User: The target is the catalytic subunit of bacterial molybdopterin synthase: MNPLFKISTSPLEALDLRGSLADEKAGGYVSFEGWVRDCNEGHEVISLEYEVYAELAEKEGSRILSEVTGKFGVRGARCFHRVGHLNLGEMAVWVGVTAVHRDNAFLACRYIIDEVKKRVPIWKKEHYQSGDSGWVGSSPASTGDPDSQPSQ

The starting design is a 66-residue minibinder: SLFDLPPQEAIRRFLNRIRRIPFPLEAGLRLWYAFKAAIDAKSPAEARRARERTERLMAEELAKLQ

Computed backbone of the complex, before any changes:
């Protein structure tokens, strides 16, 4: 099964992500989903926006998935990353892996998300509910964005 | 300096800068890794070395484009 890394401007929840990895020869399926949380480093997050350098992201994301096949011998591996504006609870990233044995699926899934967070040029801007008297309703879009994990 | 900005703003500005320059994709990836190493550095010494590598690599890749 060909690995696939894809940038999506559409909600990942609308895609049949697990179904795309259907495989009668796989004994295990493992996935990871990162969701937009309501808190980051003590700030109340109300939404965020993901931006991407798409050509670099797709090249590097595809490389990560190719490494997974060689390292863990999995049957299928896919990763989709949402970009654009996301509200609380929306899925920012999905990783799916199928393998004959579950240990390989777990290891590969972990490797994919860790390497994507480390290597893929995707960045985010979080929108906060300010607690300062000078701010009501939302955080400034481009200022004070703390160092934060990519989506969970 | 980009490195005086919050990390996500520094990343945004760096990547937007290099995407406007017609670097080969492999050069773009090397520049990205060098910059990310500076952002992720765990000590001032690591940060300085990574910043210097990033600056040196940028100059080298720009020179190839003339």
């Amino acid at each position: 099964m060909n690995p696939l890394f894809k940038i999506s401007t559409s909600p990942l929840e609308a895609l049949d992500l697990r179904g795309s990895l259907a495989d009668e020869k796989a004994g295990g399926y493992v996935s990871f989903e990162g969701w937009v949380r309501d808190c980051n480093e003590g700030h109340e997050v109300i939404s965020l926006e993901y931006e991407v350098y798409a050509e670099l992201a797709e090249k590097e994301g595809s490389r990560i998935l190719s490494e997974v096949t060689g390292k863990f011998g999995v049957r299928g591996a896919r990763c989709f990353h949402r970009v654009g504006h996301l509200n609380l609870g929306e899925m920012a990233v999905w990783v799916g892996v199928t393998a004959v044995h579950r240990d390989n699926a777990f290891l590969a899934c972990r490797y994919i998300i860790d390497e994507v967070k480390k290597r893929v040029p995707i960045w985010k801007k979080e929108h906060y509910q300010s607690g300062d008297s000078g701010w009501v309703g939302s955080s400034p879009a481009s200022t004070g964005d703390p160092d934060s994990q990519p989506s969970q | 300096s980009l490195f005086d900005l919050p990390p996500q703003e520094a990343i945004r500005r760096f990547l937007n800068r290099i995407r406007r320059i017609p670097f080969p994709l492999e050069a773009g990836l090397r520049l990205w890794y060098a910059f990310k190493a500076a952002i992720d550095a765990k000590s001032p010494a690591e940060a300085r070395r990574a910043r210097e590598r990033t600056e040196r690599l940028m100059a080298e890749e720009l020179a190839k484009l003339q």

Where does it sit?

Reply: Its first helix lies against target Y53, P121 and W123. Its second meets the target's helical stretch from E55 to R63 and reaches K118 and R119. All structures here are modeled, and every binding effect is a prediction, not a measurement.

User: Round 1 puts P7A/I11M/L29A/K36P into the binder. Is the predicted complex more or less stable?

Reply: Far less stable, with no reliable pose. Originally, binder I11 rests on target W123, L29 on target L56, K59 and E60, and K36 hydrogen-bonds to the target's K118 backbone, while P7 has no steady contact. Alanine at 29 may leave a gap and proline may disrupt helix 2, but no replacement is isolated.

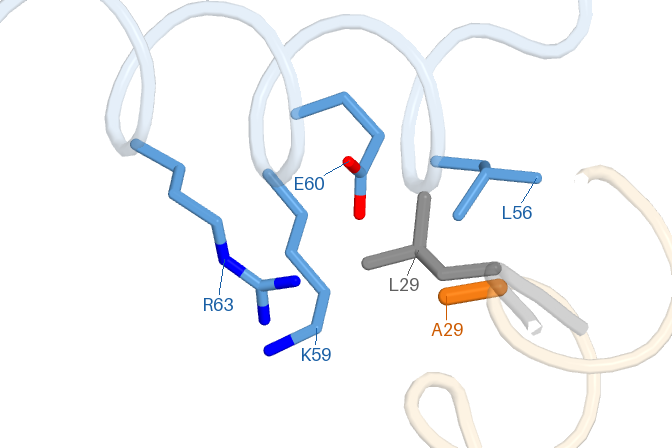
L29A beside target L56, K59, E60 and R63, with the old side chain gray, the new one orange and target residues blue. Only one of the repeated predictions is pictured each time, with dashes for its possible hydrogen bonds; the text follows the consensus of the predictions, so the two can differ.

User: In round 2, is E26Q/L29Y predicted to bind more tightly than the running best?

Reply: No, far less tightly, and its placement is uncertain. Glutamine lacks the charge behind binder E26's salt bridges to target K59 and R63, and tyrosine may crowd the space binder L29 fills. Either could be responsible.

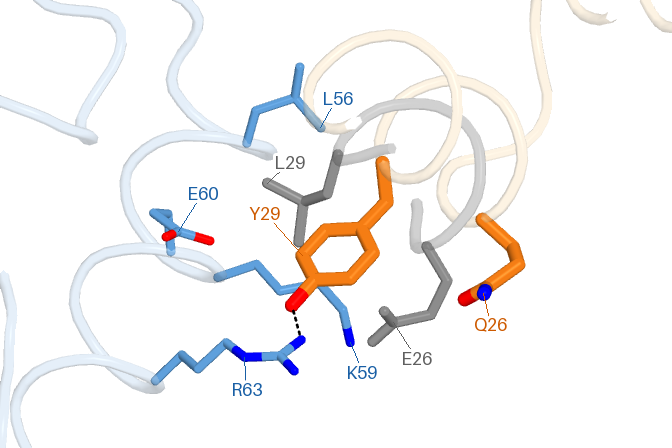
E26Q/L29Y with target L56, K59, E60 and R63.

User: What is the expected affinity change for R19V/E26K in round 3?

Reply: A large decrease, without a dependable pose. Binder R19 lies against target Y53 and hydrogen-bonds to the V52 backbone, a bond valine's side chain cannot make. Lysine at 26 may also repel target K59 and R63.

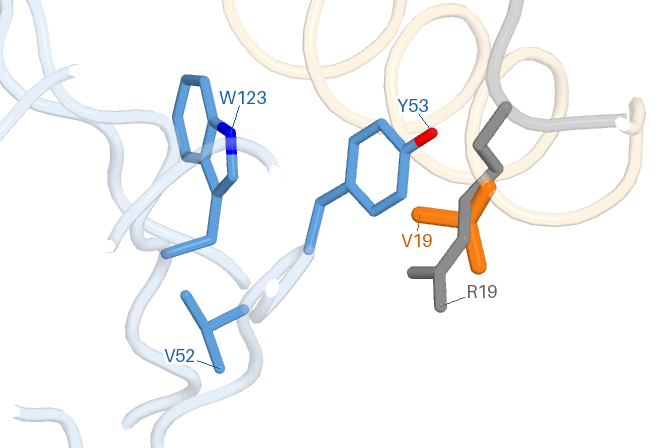
R19V with target V52, Y53 and W123.

User: For round 4, assess whether A37D damages predicted binding.

Reply: It doesn't; binding is about the same. This helix 2 position makes no lasting target contact with either side chain, which probably explains the tolerance. The starting design remains the running best.

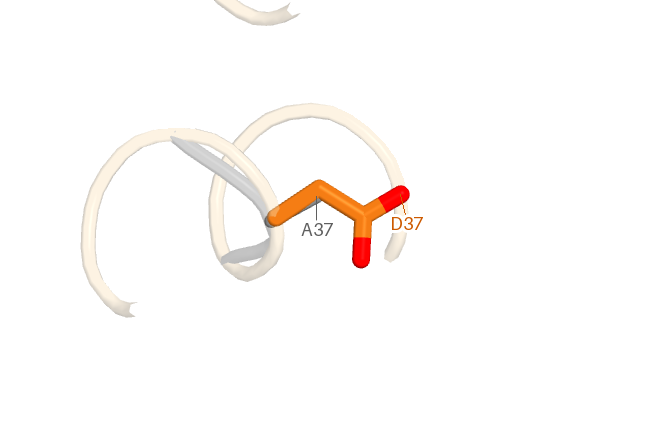
A37D, with the old binder laid onto the new pose and no target residue near enough to draw.

User: Does L15E, in round 5, push predicted affinity up or down?

Reply: Far down, and no clear pose emerges. Binder L15, in helix 1, nestles against target P121 and W123. Burying a carboxylate against those largely nonpolar rings is probably costly.

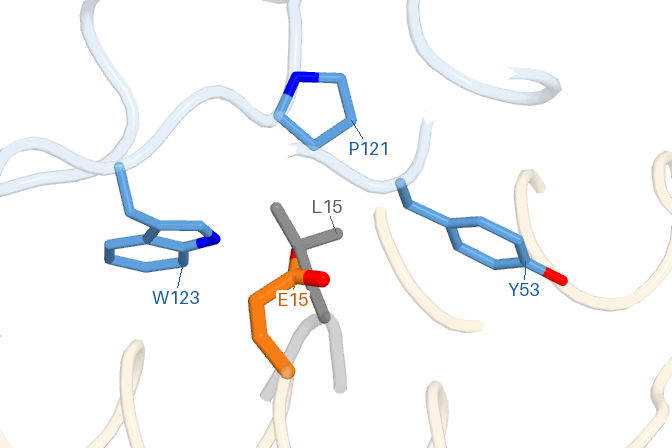
L15E with target Y53, P121 and W123.

User: With R12M/L15I/I18F/R19D in round 6, is the modeled complex more or less stable?

Reply: Far less stable, with no trustworthy placement. Much of helix 1's contact face changes together: R12 and L15 touch target W123, while I18 and R19 touch target Y53. The loss cannot be assigned to one replacement.

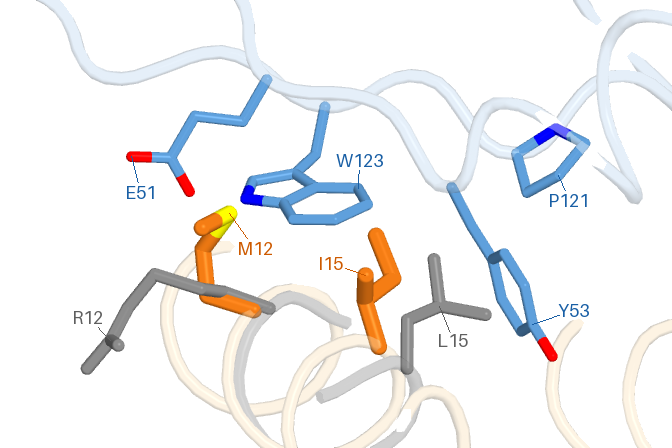
R12M/L15I laid onto the earlier pose, with target E51, Y53, P121 and W123.

User: Is round 7's I18L/L25M/E26D/W32Q expected to bind more tightly than the running best?

Reply: No, less tightly, and the pose is unresolved. Binder W32 covers target P121 and hydrogen-bonds to the R119 backbone, and glutamine lacks its broad ring. The milder replacements may matter too, since they alter side chains touching target Y53, L56 and K59.

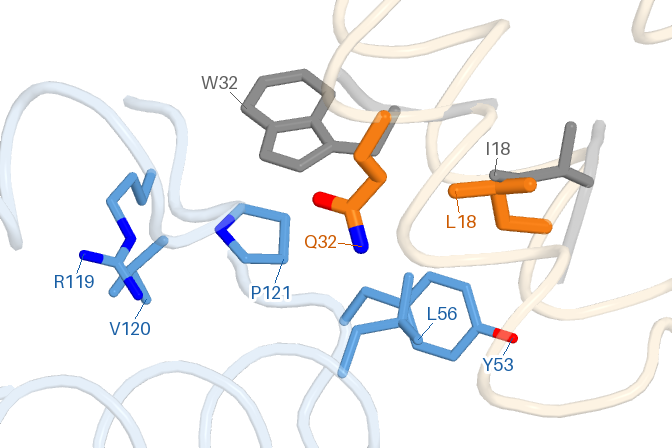
I18L/W32Q laid onto the earlier pose, with target Y53, L56, R119, V120 and P121.

User: What affinity change is expected from L25N in round 8?

Reply: A decrease. Binder L25, in helix 2, leans on target E55, L56 and K59. Asparagine keeps the last two but loses E55 as the pose shifts, suggesting that a nonpolar side chain suits this patch better.

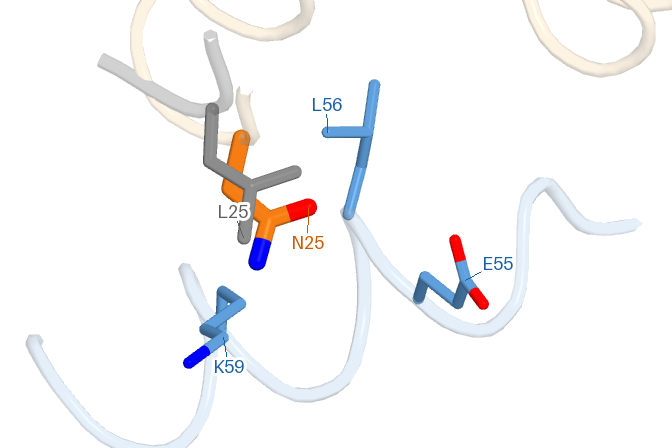
L25N with target E55, L56 and K59.

User: Assess whether E26S harms predicted binding in round 9.

Reply: It does; binding suffers. The salt bridges to target K59 and R63 disappear, serine finds no steady partner, and the binder moves. A long acidic side chain appears useful opposite these basic residues.

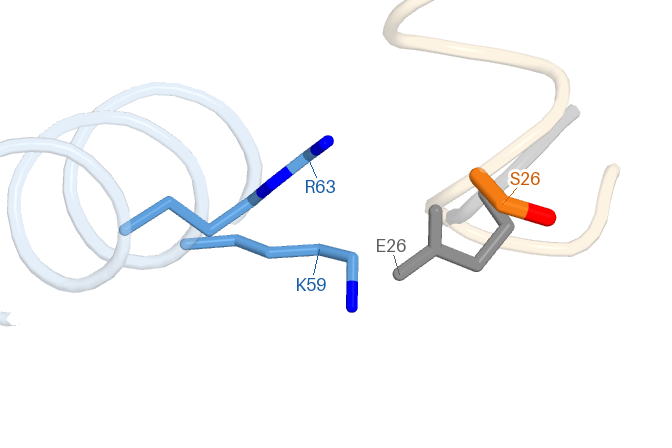
E26S with target K59 and R63.

User: In your view, does round 10's L15M move predicted affinity up or down?

Reply: Up. In a shifted pose, methionine keeps leucine's contacts with target P121 and W123 and adds Y53. Its longer, flexible, unbranched chain may fit better among the rings. L15M is carried into the running best.

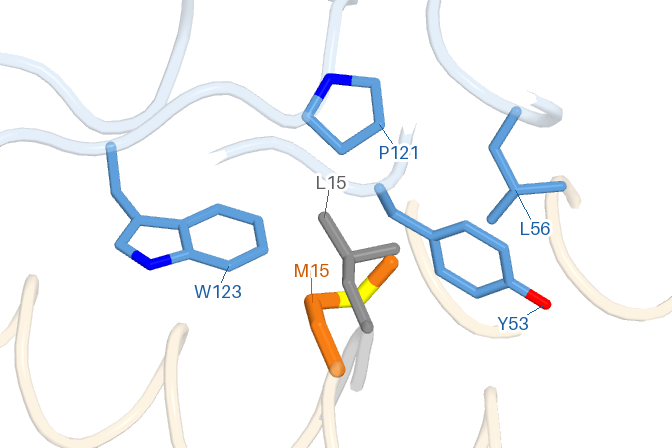
L15M with target Y53, L56, P121 and W123.

User: If R19N goes in for round 11, is the predicted complex more or less stable?

Reply: Far less stable. Asparagine still touches target Y53 and even hydrogen-bonds to it, but the bond to the target's V52 backbone is gone, and binder M15 loses target P121. Arginine's reach seems to matter, and a different hydrogen bond does not compensate.

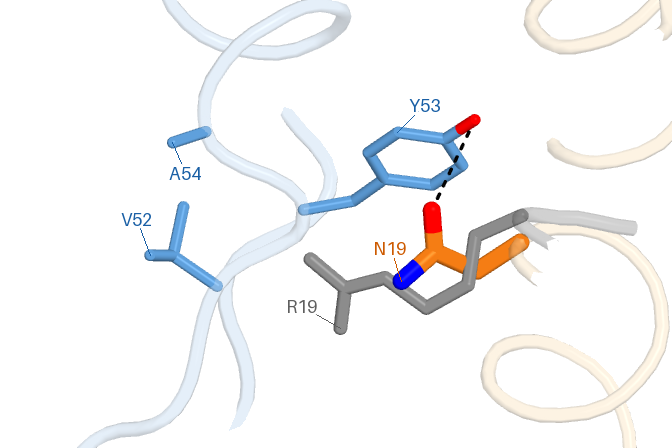
R19N with target V52, Y53 and A54.

User: In round 12, is M15L/K64R predicted to bind more tightly than the running best?

Reply: No, less tightly. Returning to leucine gives up target Y53, while binder L25 loses target L56 and binder W32 loses target V120. Position 64, in helix 3, has no steady contact either way, so the reversion is the likelier cause, though this round does not isolate it.

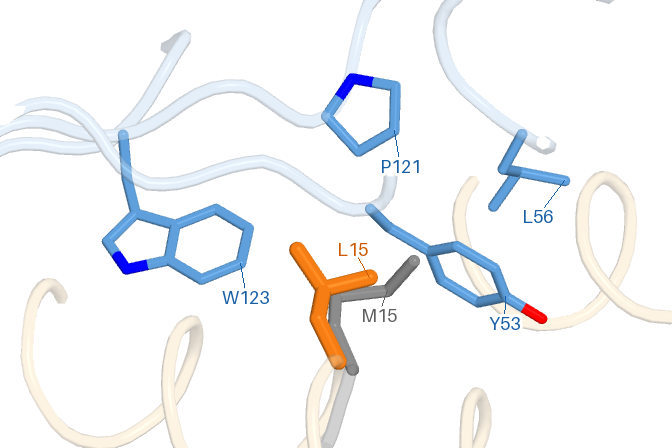
M15L with target Y53, L56, P121 and W123.

User: What is the expected affinity change for round 13's I11L/E26R/L29I/I39W?

Reply: A large decrease, with no reliable pose. Arginine at 26 may repel target K59 and R63. The replacements at 11 and 29 also reshape side chains touching target W123 and L56, and I39W adds bulk at a position with no steady contact, so the cause stays open.

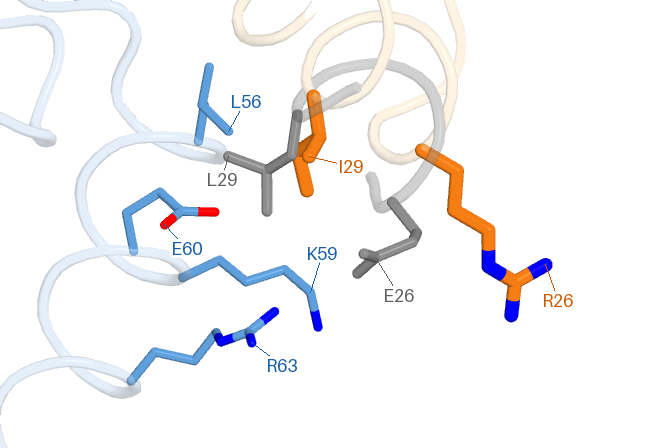
E26R/L29I with target L56, K59, E60 and R63.

User: For round 14, assess whether M15K/L25F/L29E/I39W damages modeled binding.

Reply: It does, severely, and the binder cannot be placed with confidence. Charges replace nonpolar side chains at 15, among the target's rings, and at 29, beside target L56 and E60. Both look unfavorable, though the added bulk at 25 and 39 may contribute.

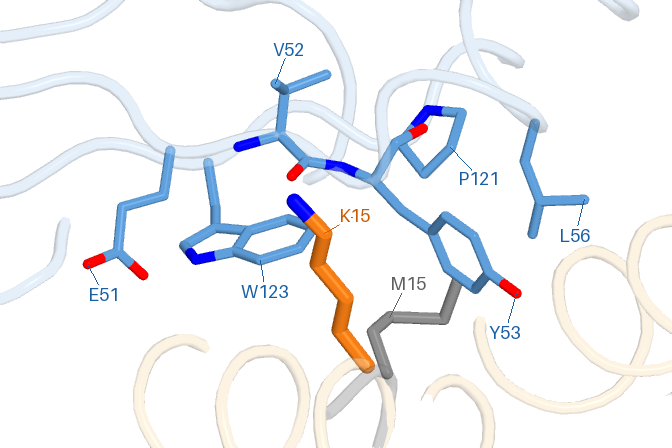
M15K laid onto the earlier pose, with target E51, V52, Y53, L56, P121 and W123.

User: Does M15V send predicted affinity up or down in round 15?

Reply: Far down. Valine touches target Y53 and W123 but loses P121, and the pose changes. It may be too short to span the patch, and its branching near the backbone suits helices less well.

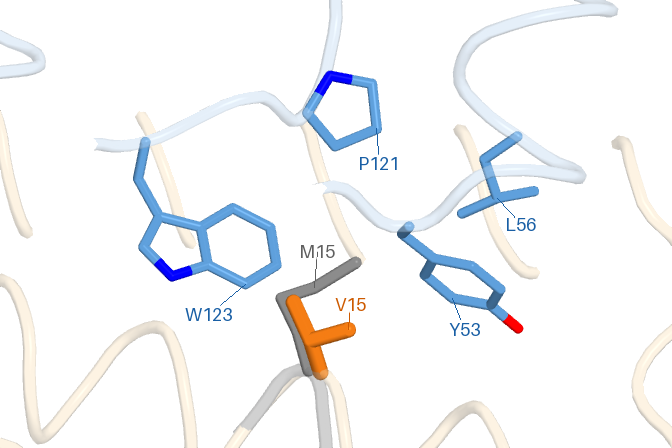
M15V with target Y53, L56, P121 and W123.

User: With L25V/D40E in round 16, is the modeled complex more or less stable?

Reply: More stable, so both enter the running best. Valine retains target E55, L56 and K59, and position 40 in helix 2 has no lasting contact before or after. The pose shifts, binder M15 loses target P121, and binder E26 loses its salt bridge to target K59. These contacts don't explain the gain, and neither replacement can take sole credit.

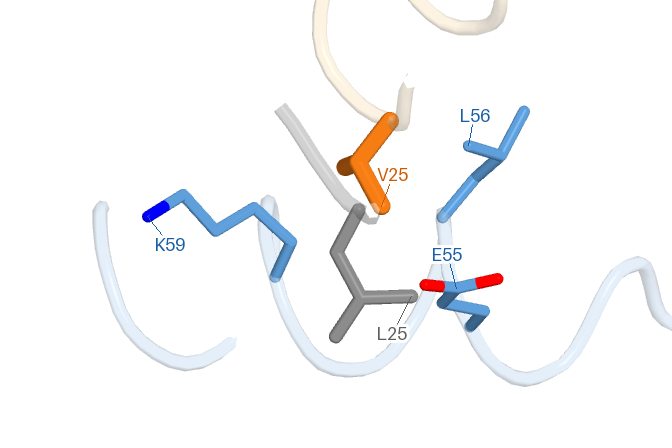
L25V with target E55, L56 and K59.

User: Round 17 tries M15L alone. Is it predicted to bind more tightly than the running best?

Reply: No, far less tightly. Leucine keeps target Y53 and W123 and even regains P121 in a shifted pose, so the contacts leave the loss unexplained. The comparison does isolate a preference for methionine over leucine.

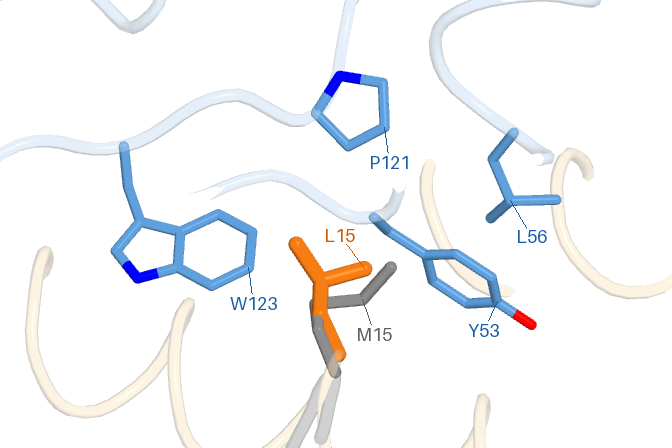
M15L with target Y53, L56, P121 and W123.

User: What affinity change is expected for G28K/Y33L/E40D/K42R in round 18?

Reply: An increase. Binder G28 only grazes target L56, whereas lysine lies against L56 and Y53 and hydrogen-bonds to Y53, plausibly using both its hydrocarbon stem and its amine. Leucine at 33 keeps target R119 but gives up tyrosine's hydrogen bond to target E60. The restored binder D40 brushes target K118, and loop position 42 still has no steady contact.

Elsewhere, binder M15 regains target P121 and binder K36 adds a bond to the target's K117 backbone, while binder I18 and V25 lose target Y53 and L56, respectively. All four replacements carry forward, with their separate contributions unknown.

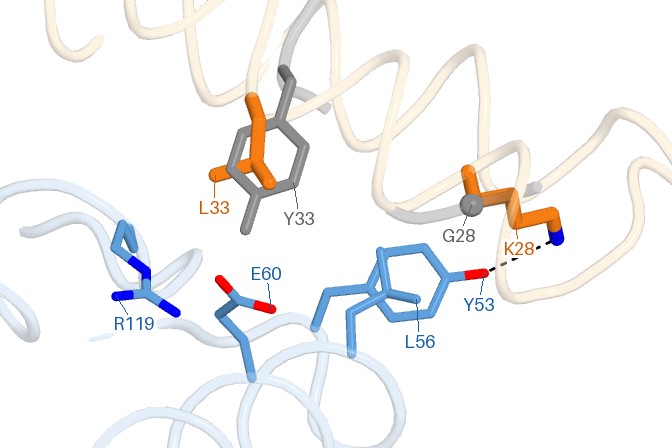
G28K/Y33L with target Y53, L56, E60 and R119.

User: In round 19, does P6K/Q8R push predicted affinity up or down?

Reply: Down. Binder Q8, in helix 1, hydrogen-bonds to the backbone of target K124, whereas arginine merely rests against that residue. Binder loop position 6 loses its faint contact with target S138, and the pose moves. The missing bond may matter, but so may the loss of proline's rigidity.

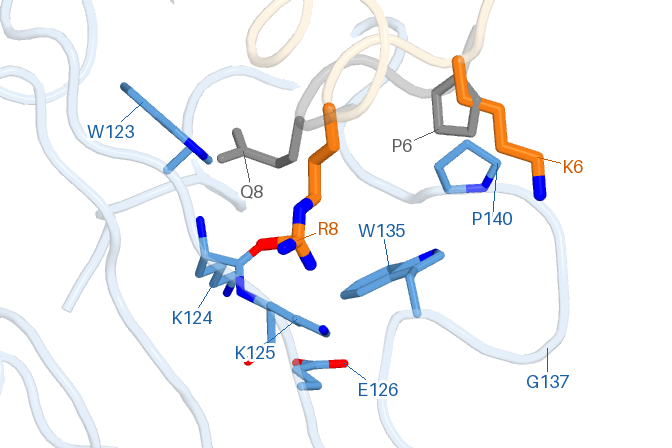
P6K/Q8R with target W123, K124, K125, E126, W135, G137 and P140.

User: Which design is best overall?

Reply: The one from round 18, predicted to bind far better than the start. Its net replacements are L15M/L25V/G28K/Y33L/K42R, giving: SLFDLPPQEAIRRFMNRIRRIPFPVEAKLRLWLAFKAAIDARSPAEARRARERTERLMAEELAKLQ

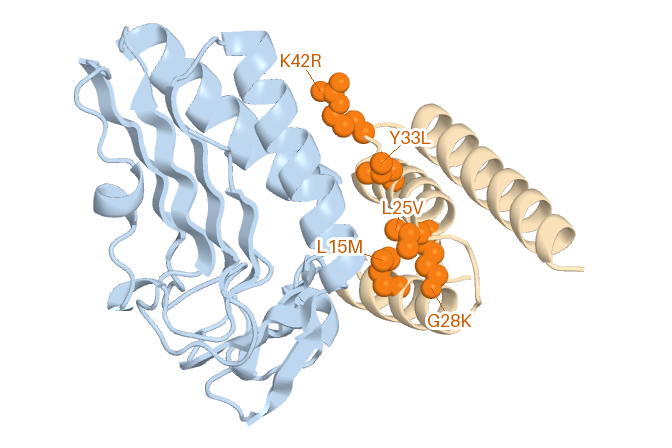
The whole final complex, with the target pale blue, the binder pale orange and side chains that differ from the start as orange spheres.

User: What does this target want from a binder?

Reply: The predictions favor a flexible nonpolar side chain among target Y53, P121 and W123, with methionine the best tried at binder position 15. They also favor a long hydrogen-bond donor at 19, where arginine reaches the target's V52 backbone, glutamate at 26 opposite target R63, and an aliphatic residue at 25 against target E55 and K59.

Other preferences are less certain, resting on modeled contacts and combined replacements. Binder I11 and R12 cover target W123, and E9 meets target W135. Binder K28 and L29 lie on target L56, with K28 also bonding to Y53, while binder W32 and L33 supply nonpolar surface against target R119. Binder Q8, W32 and K36 hydrogen-bond to the target's backbone.

The predictions argue against charge or branching at 15, shortening 19, a small polar residue at 25, and removing or reversing the charge at 26. More tentatively, they favor keeping leucine at 29 and keeping proline away from position 36 in helix 2.